The target is an RNA polymerase sigma-70 region 2 domain-containing protein from a Gemmatimonadota bacterium. Its site poses a problem of fit: a binder must cover small alanines, bulky leucines and tyrosines, and a loop tryptophan, while accommodating the polar groups among them. Every structure and effect on binding described here is computed, not measured.

Target sequence: MSLPERAWPATADATLVARMARGDRTALVELMARYRTTAYALAYALLVNPEDTESVVTEAFDDLWKQAQGPDPDGNSVHGRLTSVIQLLAQRRIEARAR

Starting minibinder, 89 residues: MSKKEVRKKLIKKRKKLVDKILEMQEAIDEAYEEIEEELEELYEDEGDEEDEEALEELLEKAYEQYEEYEEEIENMLKDIIRFPEKYNQ

Here is the predicted structure of the unmutated complex.
């Protein structure tokens, strides 16, 4: 069996998460390269402000790193985790603006 | 086009982008479920050649679907970014 060079990351994401759990920061860099566009798009669509958008994206990947250090039984894809965290962080920023 | 009309159009574009990203998430989650099912069949069948080929095909299809979503999302983002921030205030 031979997979394409850029096979869909279901297996590759899990490998990167396992490397992150062992403290390998280069695995985080690889996940950021893979998912940055989608993460930025979601945050920007919710916040518009470029500084807030970049902050939320940075915080989301930091959260992914921290979660990888502990047990993570929820079974969500990396993409699903990033989407959920970004929505949560963005909502908090929106609520803070309204005050 | 008035300032109000530009803002209203931009809000609609933002909602569409969020909806597309969530649609992508659902599609990816469903693909993962299919891949997990095929992996379980491979384990039970001790790595049948047909099961391995089916898994490889599922992975390729999921990769192509992901790339199509990502390209569309990027295009929608570019369309939104070209508007000055002031129209979203």
């Amino acid at each position: 069996m031979s997979l394409p060079e850029r096979a869909w990351p279901a297996t590759a994401d899990a490998t990167l998460v396992a490397r992150m759990a062992r403290g390998d920061r280069t695995a985080l860099v690889e996940l950021m390269a893979r998912y940055r566009t989608t993460a930025y798009a979601l945050a920007y669509a919710l916040l518009v402000n470029p500084e807030d958008t970049e902050s939320v994206v940075t915080e989301a990947f930091d959260d992914l790193w921290k979660q990888a250090q502990g047990p993570d039984p929820d079974g969500n894809s990396v993409h699903g985790r990033l989407t959920s965290v970004i929505q949560l962080l963005a909502q908090r920023r929106i609520e803070a603006r309204a005050r | 086009m008035s300032k109000k009309e530009v803002r209203k159009k931009l809000i609609k574009k933002r909602k569409k982008l969020v909806d597309k990203i969530l649609e992508m998430q659902e599609a990816i989650d469903e693909a993962y479920e299919e891949i997990e099912e095929e992996l379980e069949e491979l384990y039970e069948d001790e790595g049948d050649e047909e099961d391995e080929e089916a898994l490889e095909e599922l992975l390729e299809k999921a990769y192509e679907q992901y790339e199509e979503y990502e390209e569309e999302i990027e295009n929608m983002l570019k369309d939104i970014i070209r508007f000055p921030e002031k129209y979203n205030q």

The binder meets the site with two helices. Each mutant is made from, and compared with, the best design so far, called the parent. Target residues are labelled as such; all others are the binder's.

## Mutant 1

Q: Does I21→V + E52→Q + L59→A + Y63→F leave predicted affinity intact?

A: No, it drops sharply. In the parent, I21 rests on target A41 and L42, E52 meets target M1, and Y63 and, marginally, L59 touch target W8. The mutant cannot be placed reliably. Trimming nonpolar side chains may loosen the fit, but no single mutation can be blamed.

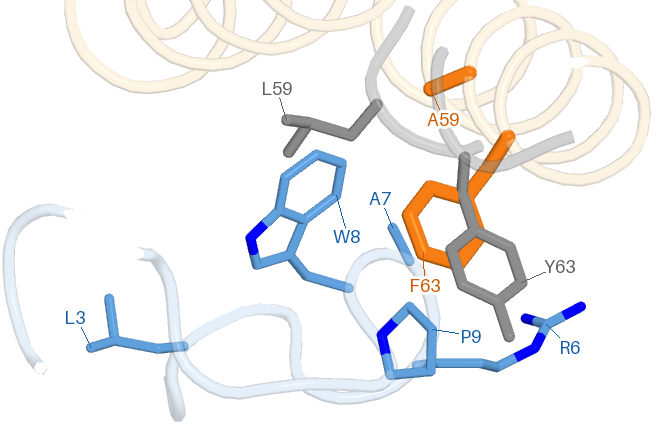
Y63→F and L59→A near target R6 and W8, with old side chains gray, new ones orange and target residues blue. Each close-up shows one of several predicted models, with close polar atoms joined by dashes; some don't hold up in repeat predictions, and the text doesn't count them.

## Mutant 2

Q: Is R14→M + L22→H + E60→I + Y66→W predicted to make the binder stickier?

A: No, far less sticky, with no dependable bound structure. Methionine cannot reproduce R14's hydrogen bond to the backbone of target A45, and tryptophan may crowd Y66's place against target W8 and Y35.

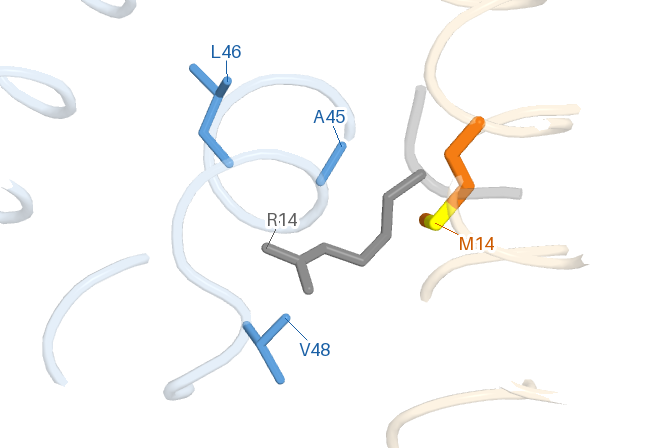
R14→M, overlaid on the parent's pose, beside target A45, L46 and V48.

## Mutant 3

Q: Does R14→E + I28→M compromise modelled binding?

A: Yes, severely, and the binder's placement becomes uncertain. Glutamate puts a negative charge where arginine donates a hydrogen bond to a target carbonyl. Replacing I28, which lies against target W8 and H79, may also contribute.

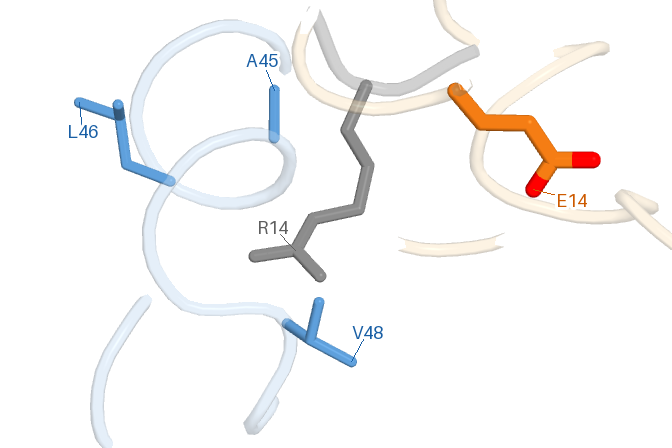
R14→E, overlaid on the parent's pose, beside target A45, L46 and V48.

## Mutant 4

Q: Is D29→A + I35→V + I80→P + N88→Q expected to bind more strongly than the parent, or more weakly?

A: Much more weakly, and no convincing complex emerges. Proline is the chief suspect: lacking a backbone NH, it could disrupt the second helix where I80 meets target Y44.

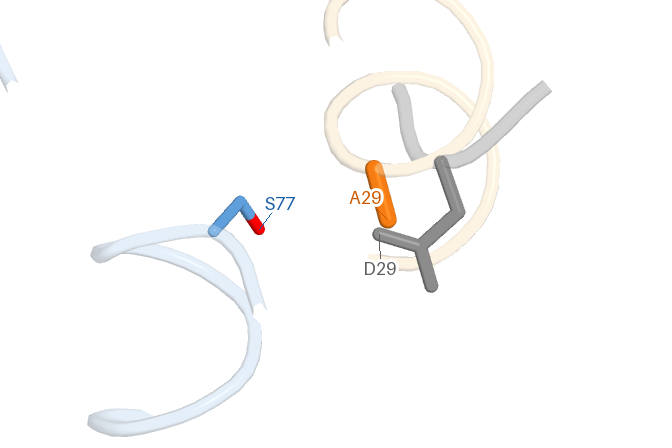
D29→A, overlaid on the parent's pose, near target S77.

## Mutant 5

Q: Does R14→I + L17→Y + L59→F + E85→Q give a better predicted binder?

A: No, a far poorer one, without a reliable pose. Isoleucine cannot supply R14's hydrogen bond, and tyrosine may be too large for L17's seat on target A41 and A45.

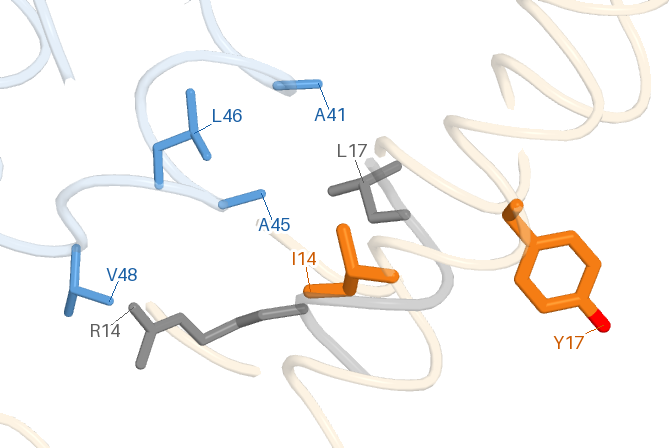
R14→I and L17→Y, overlaid on the parent's pose, by target A41, A45 and V48.

## Mutant 6

Q: Does L17→I + E85→H sacrifice computed binding strength?

A: Yes, a great deal. I17 keeps target A45 but loses target A41, perhaps because isoleucine branches closer to the backbone. H85 gives up glutamate's glancing contacts around target V48, and Y63 loses target A7. The starting design remains the parent.

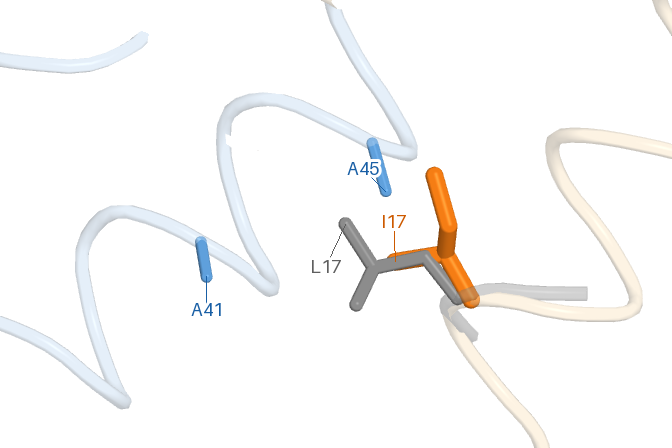
L17→I beside target A41 and A45.

## Mutant 7

Q: Does I81→M + P84→H leave predicted affinity unchanged?

A: No, it increases, and this mutant becomes the parent. M81 stays on target Y44, while H84 reaches target V48, which N88 releases. On the first helix, M24 gains target T38, and Q25 forms hydrogen bonds to target H79 and the backbone of target G80. Replacing a helical proline may help seat the binder, though neither mutation is tested alone.

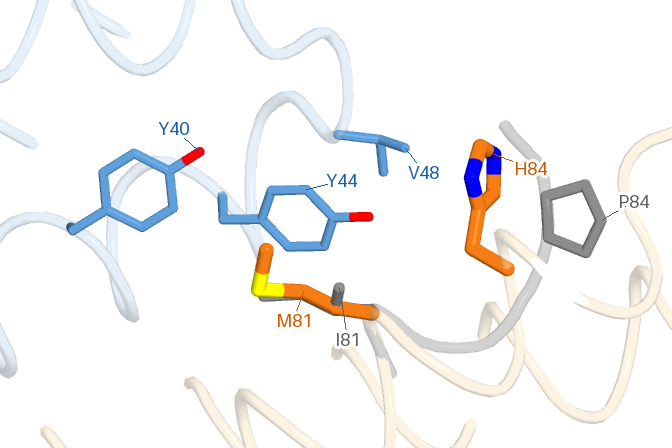
I81→M and P84→H with target Y40, Y44 and V48.

## Mutant 8

Q: Does I28→S + Y63→E make the modelled binder stickier?

A: No, about equally sticky, so the parent stays. E63 gains a salt bridge to target R6, but S28 keeps only target W8, losing target H79, and Q25's hydrogen bonds to target H79 and G80 disappear. Gains and losses may cancel.

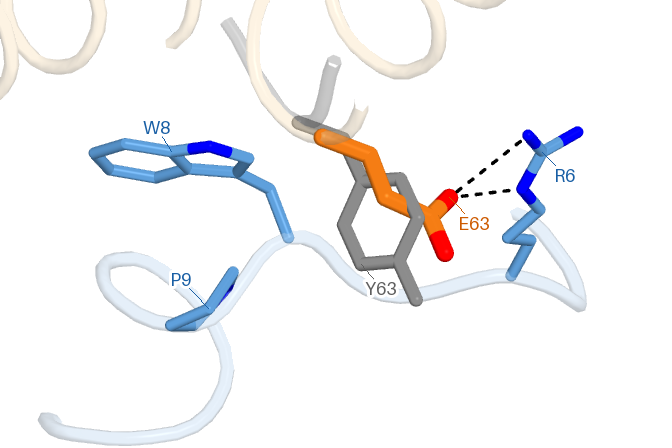
Y63→E near target R6, W8 and P9.

## Mutant 9

Q: Is I21→P + Y63→N expected to compromise binding?

A: Yes, badly, leaving no trustworthy pose. Y63 only grazes the target in this parent, whereas I21 covers target A41 and L42. Proline there probably both removes packing and distorts the first helix.

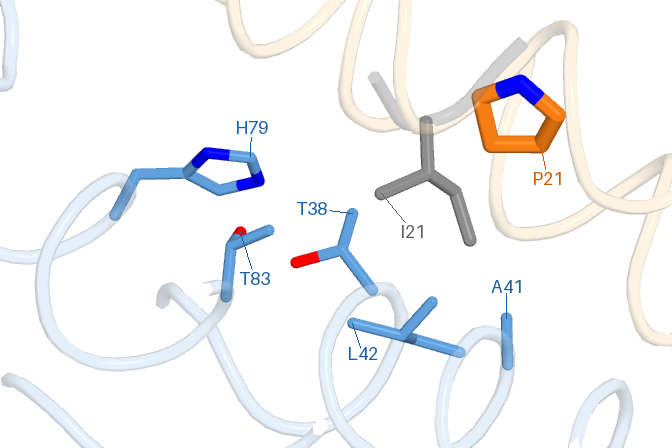
I21→P, overlaid on the parent's pose, facing target A41 and L42.

## Mutant 10

Q: Is L22→P + Y63→L + Y66→W + L77→Y a stronger or a weaker predicted binder than the parent?

A: A much weaker one, with its position unresolved. Proline again enters a helix, while larger rings replace Y66, against target P9 and Y35, and L77, against target Y40, A41 and Y44. Distortion and crowding are both plausible.

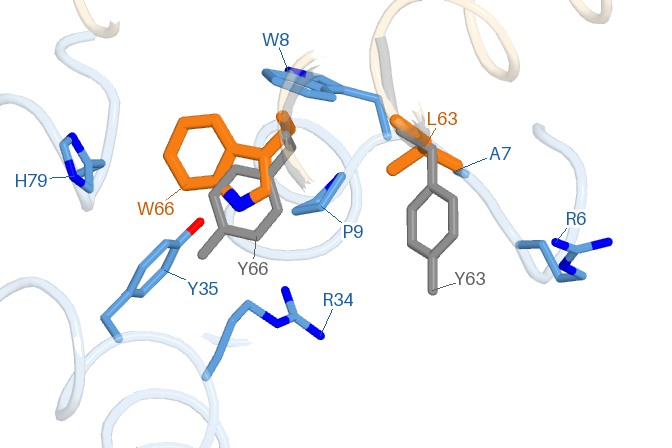
Y66→W and Y63→L, overlaid on the parent's pose, near target W8, P9 and Y35.

## Mutant 11

Q: Is the L42→V + E46→G version computed to be a better binder?

A: No, it is on par with the parent, which stays. Neither original residue has a steady target contact, and V42 merely brushes target M1, so the interface changes little.

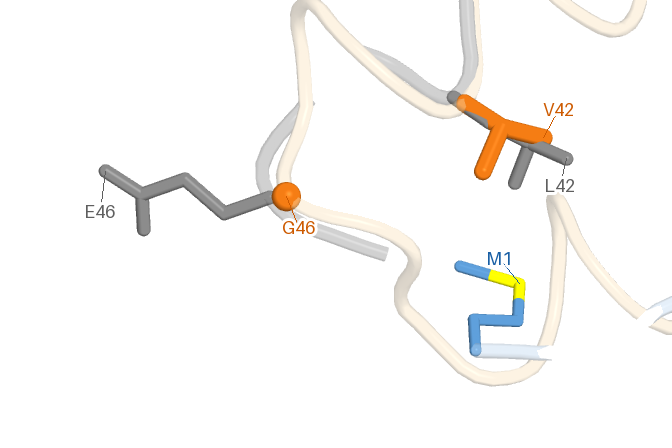
Binder L42→V and E46→G with target M1.

## Mutant 12

Q: Does Y32→M + H84→Y sacrifice predicted strength?

A: No, strength is preserved, and the parent is kept. Y84 lies on target V48 as histidine does, suggesting either ring serves. M32 engages target W8, A10 and T11 where tyrosine only skims target A10, yet the added contacts bring no clear gain.

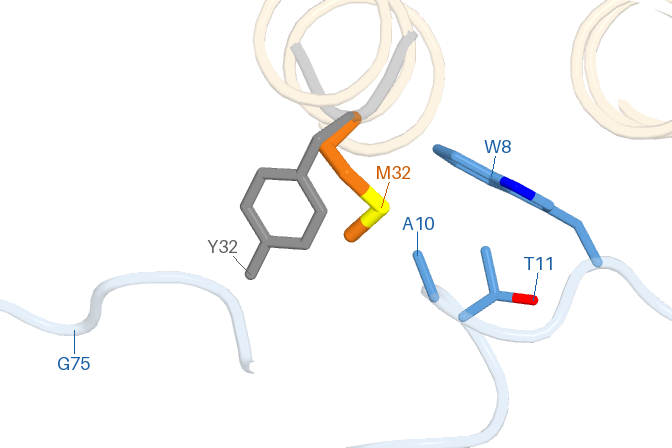
Y32→M near target W8, A10 and T11.

## Mutant 13

Q: Does Q25→E + L42→I leave modelled affinity intact?

A: Yes, it is about the same, and neither mutation is kept. E25 trades hydrogen bonds with target S77, H79 and G80 for one with target T83. New bonds from D29 to target S77 and Y32 to target D13 may compensate.

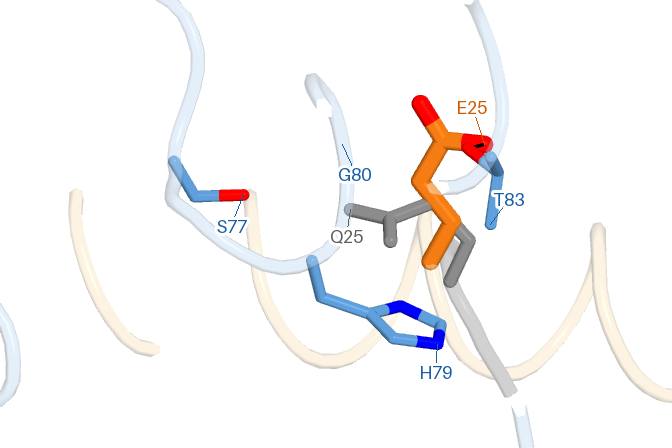
Q25→E among target S77, H79, G80 and T83.

## Mutant 14

Q: Is A62→R + Y66→F + E70→Q + L77→E expected to make the binder stickier?

A: No, far less sticky, with no credible docking. A62 sits against target W8, and L77 against target Y40, A41 and Y44. Burying charges on these nonpolar surfaces is probably costly, though the mutations cannot be separated.

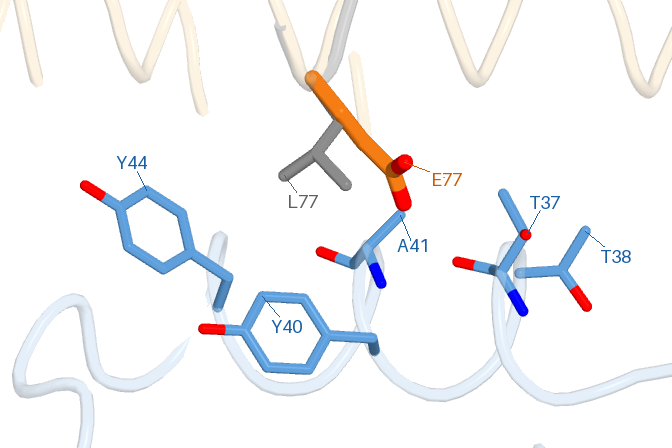
L77→E, overlaid on the parent's pose, facing target Y40, A41 and Y44.

## Mutant 15

Q: Does A31→V + I35→V compromise predicted binding?

A: No, it roughly matches the parent, which stays. V31 retains alanine's contact with target W8, while V35 leaves that ring and just reaches target T11. This edge seems to tolerate modest nonpolar swaps.

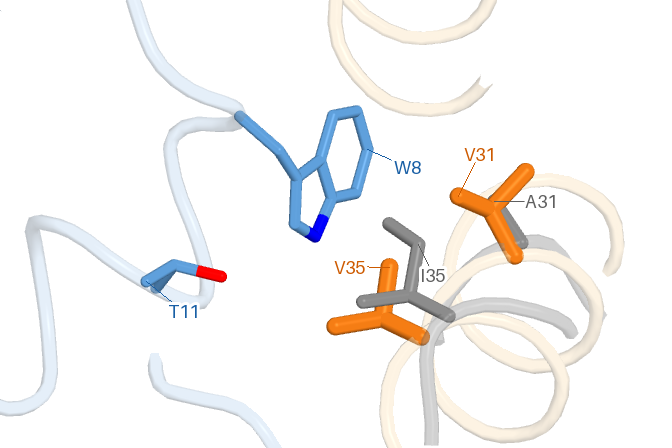
A31→V and I35→V near target W8 and T11.

## Mutant 16

Q: Is L77→V + I80→L modelled as a stronger binder or a weaker one?

A: A far weaker one. The shorter V77 holds target A41 and Y44 but loses target Y40, while L80 keeps target Y44 and adds target A45. Y66 also shifts from target P9 to a backbone hydrogen bond with target R34. Valine's shorter reach and lower helix preference may explain the drop, but L80 could share responsibility.

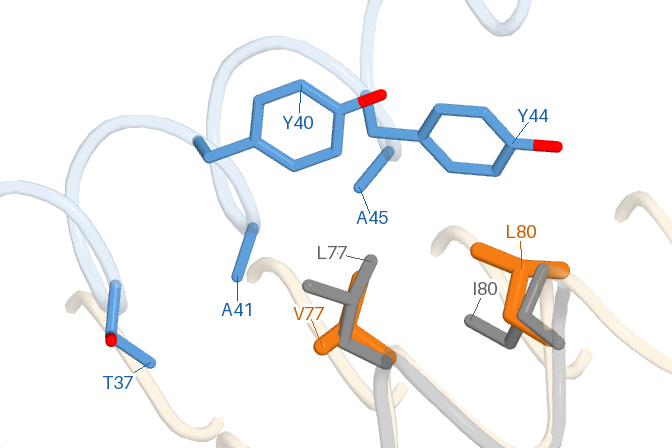
L77→V and I80→L with target Y40, A41, Y44 and A45.

## Mutant 17

Q: Does Y32→E + E46→G + Y63→E + Y66→F give a better predicted binder?

A: Yes, and all four mutations are carried forward. F66 keeps target P9 and Y35 and adds target W8, suggesting that a ring without a hydroxyl suits this nonpolar cluster. E32 and E63 touch the target only lightly, and G46 has no steady contact. That points toward F66 without isolating it.

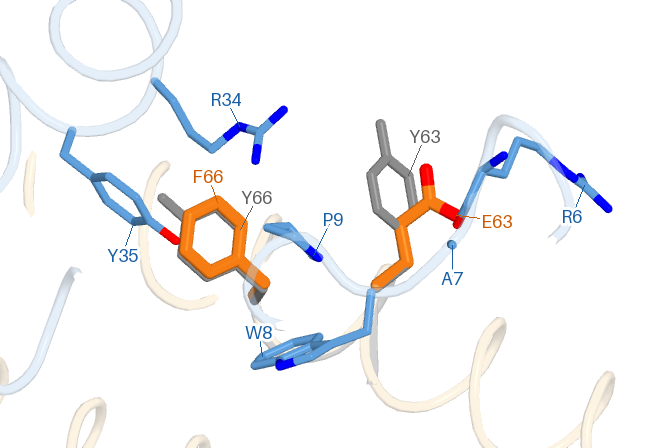
Y66→F and Y63→E near target R6, W8, P9 and Y35.

## What the target wants

Mutant 17 is the best design overall, improving on the start in predicted binding with Y32→E + E46→G + Y63→E + Y66→F + I81→M + P84→H.

Final sequence: MSKKEVRKKLIKKRKKLVDKILEMQEAIDEAEEEIEEELEELYEDGGDEEDEEALEELLEKAEEQFEEYEEEIENMLKDIMRFHEKYNQ

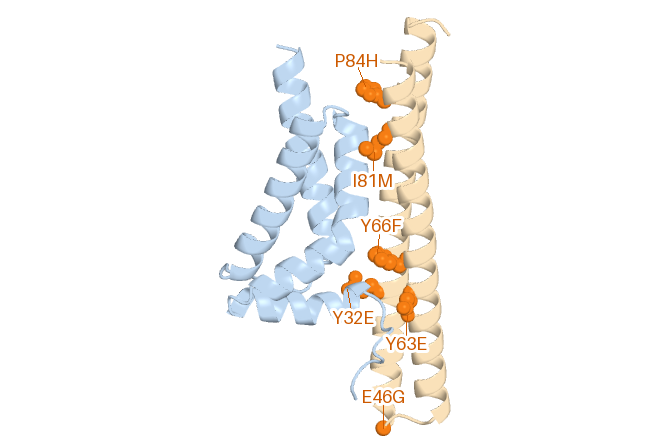
The final complex, with the target pale blue, the binder pale orange and side chains changed from the start as orange spheres.

The predictions favor closely fitted nonpolar side chains along the target helix: L17, V18 and I21 over target A41, L42 and A45, and L77, I80 and M81 around target Y44. A ring at binder position 84 covers target V48. Target W8 is surrounded by aliphatic I28 and I35, small A62 and aromatic F66.

Polar residues complete the fit. R14 donates hydrogen bonds to the backbone of target A45 and L46, and every mutant replacing it fares much worse, though always alongside other mutations. Q25 bonds to target H79 and G80 but appears more replaceable, as do binder positions 32 and 63.

The predictions argue against new helical prolines, charges at binder positions 62 and 77, larger rings at 66, and reshaping L17, I21 or L77. These warnings come from combined mutations, but they suggest that nonpolar character alone is not enough: reach and branching matter too.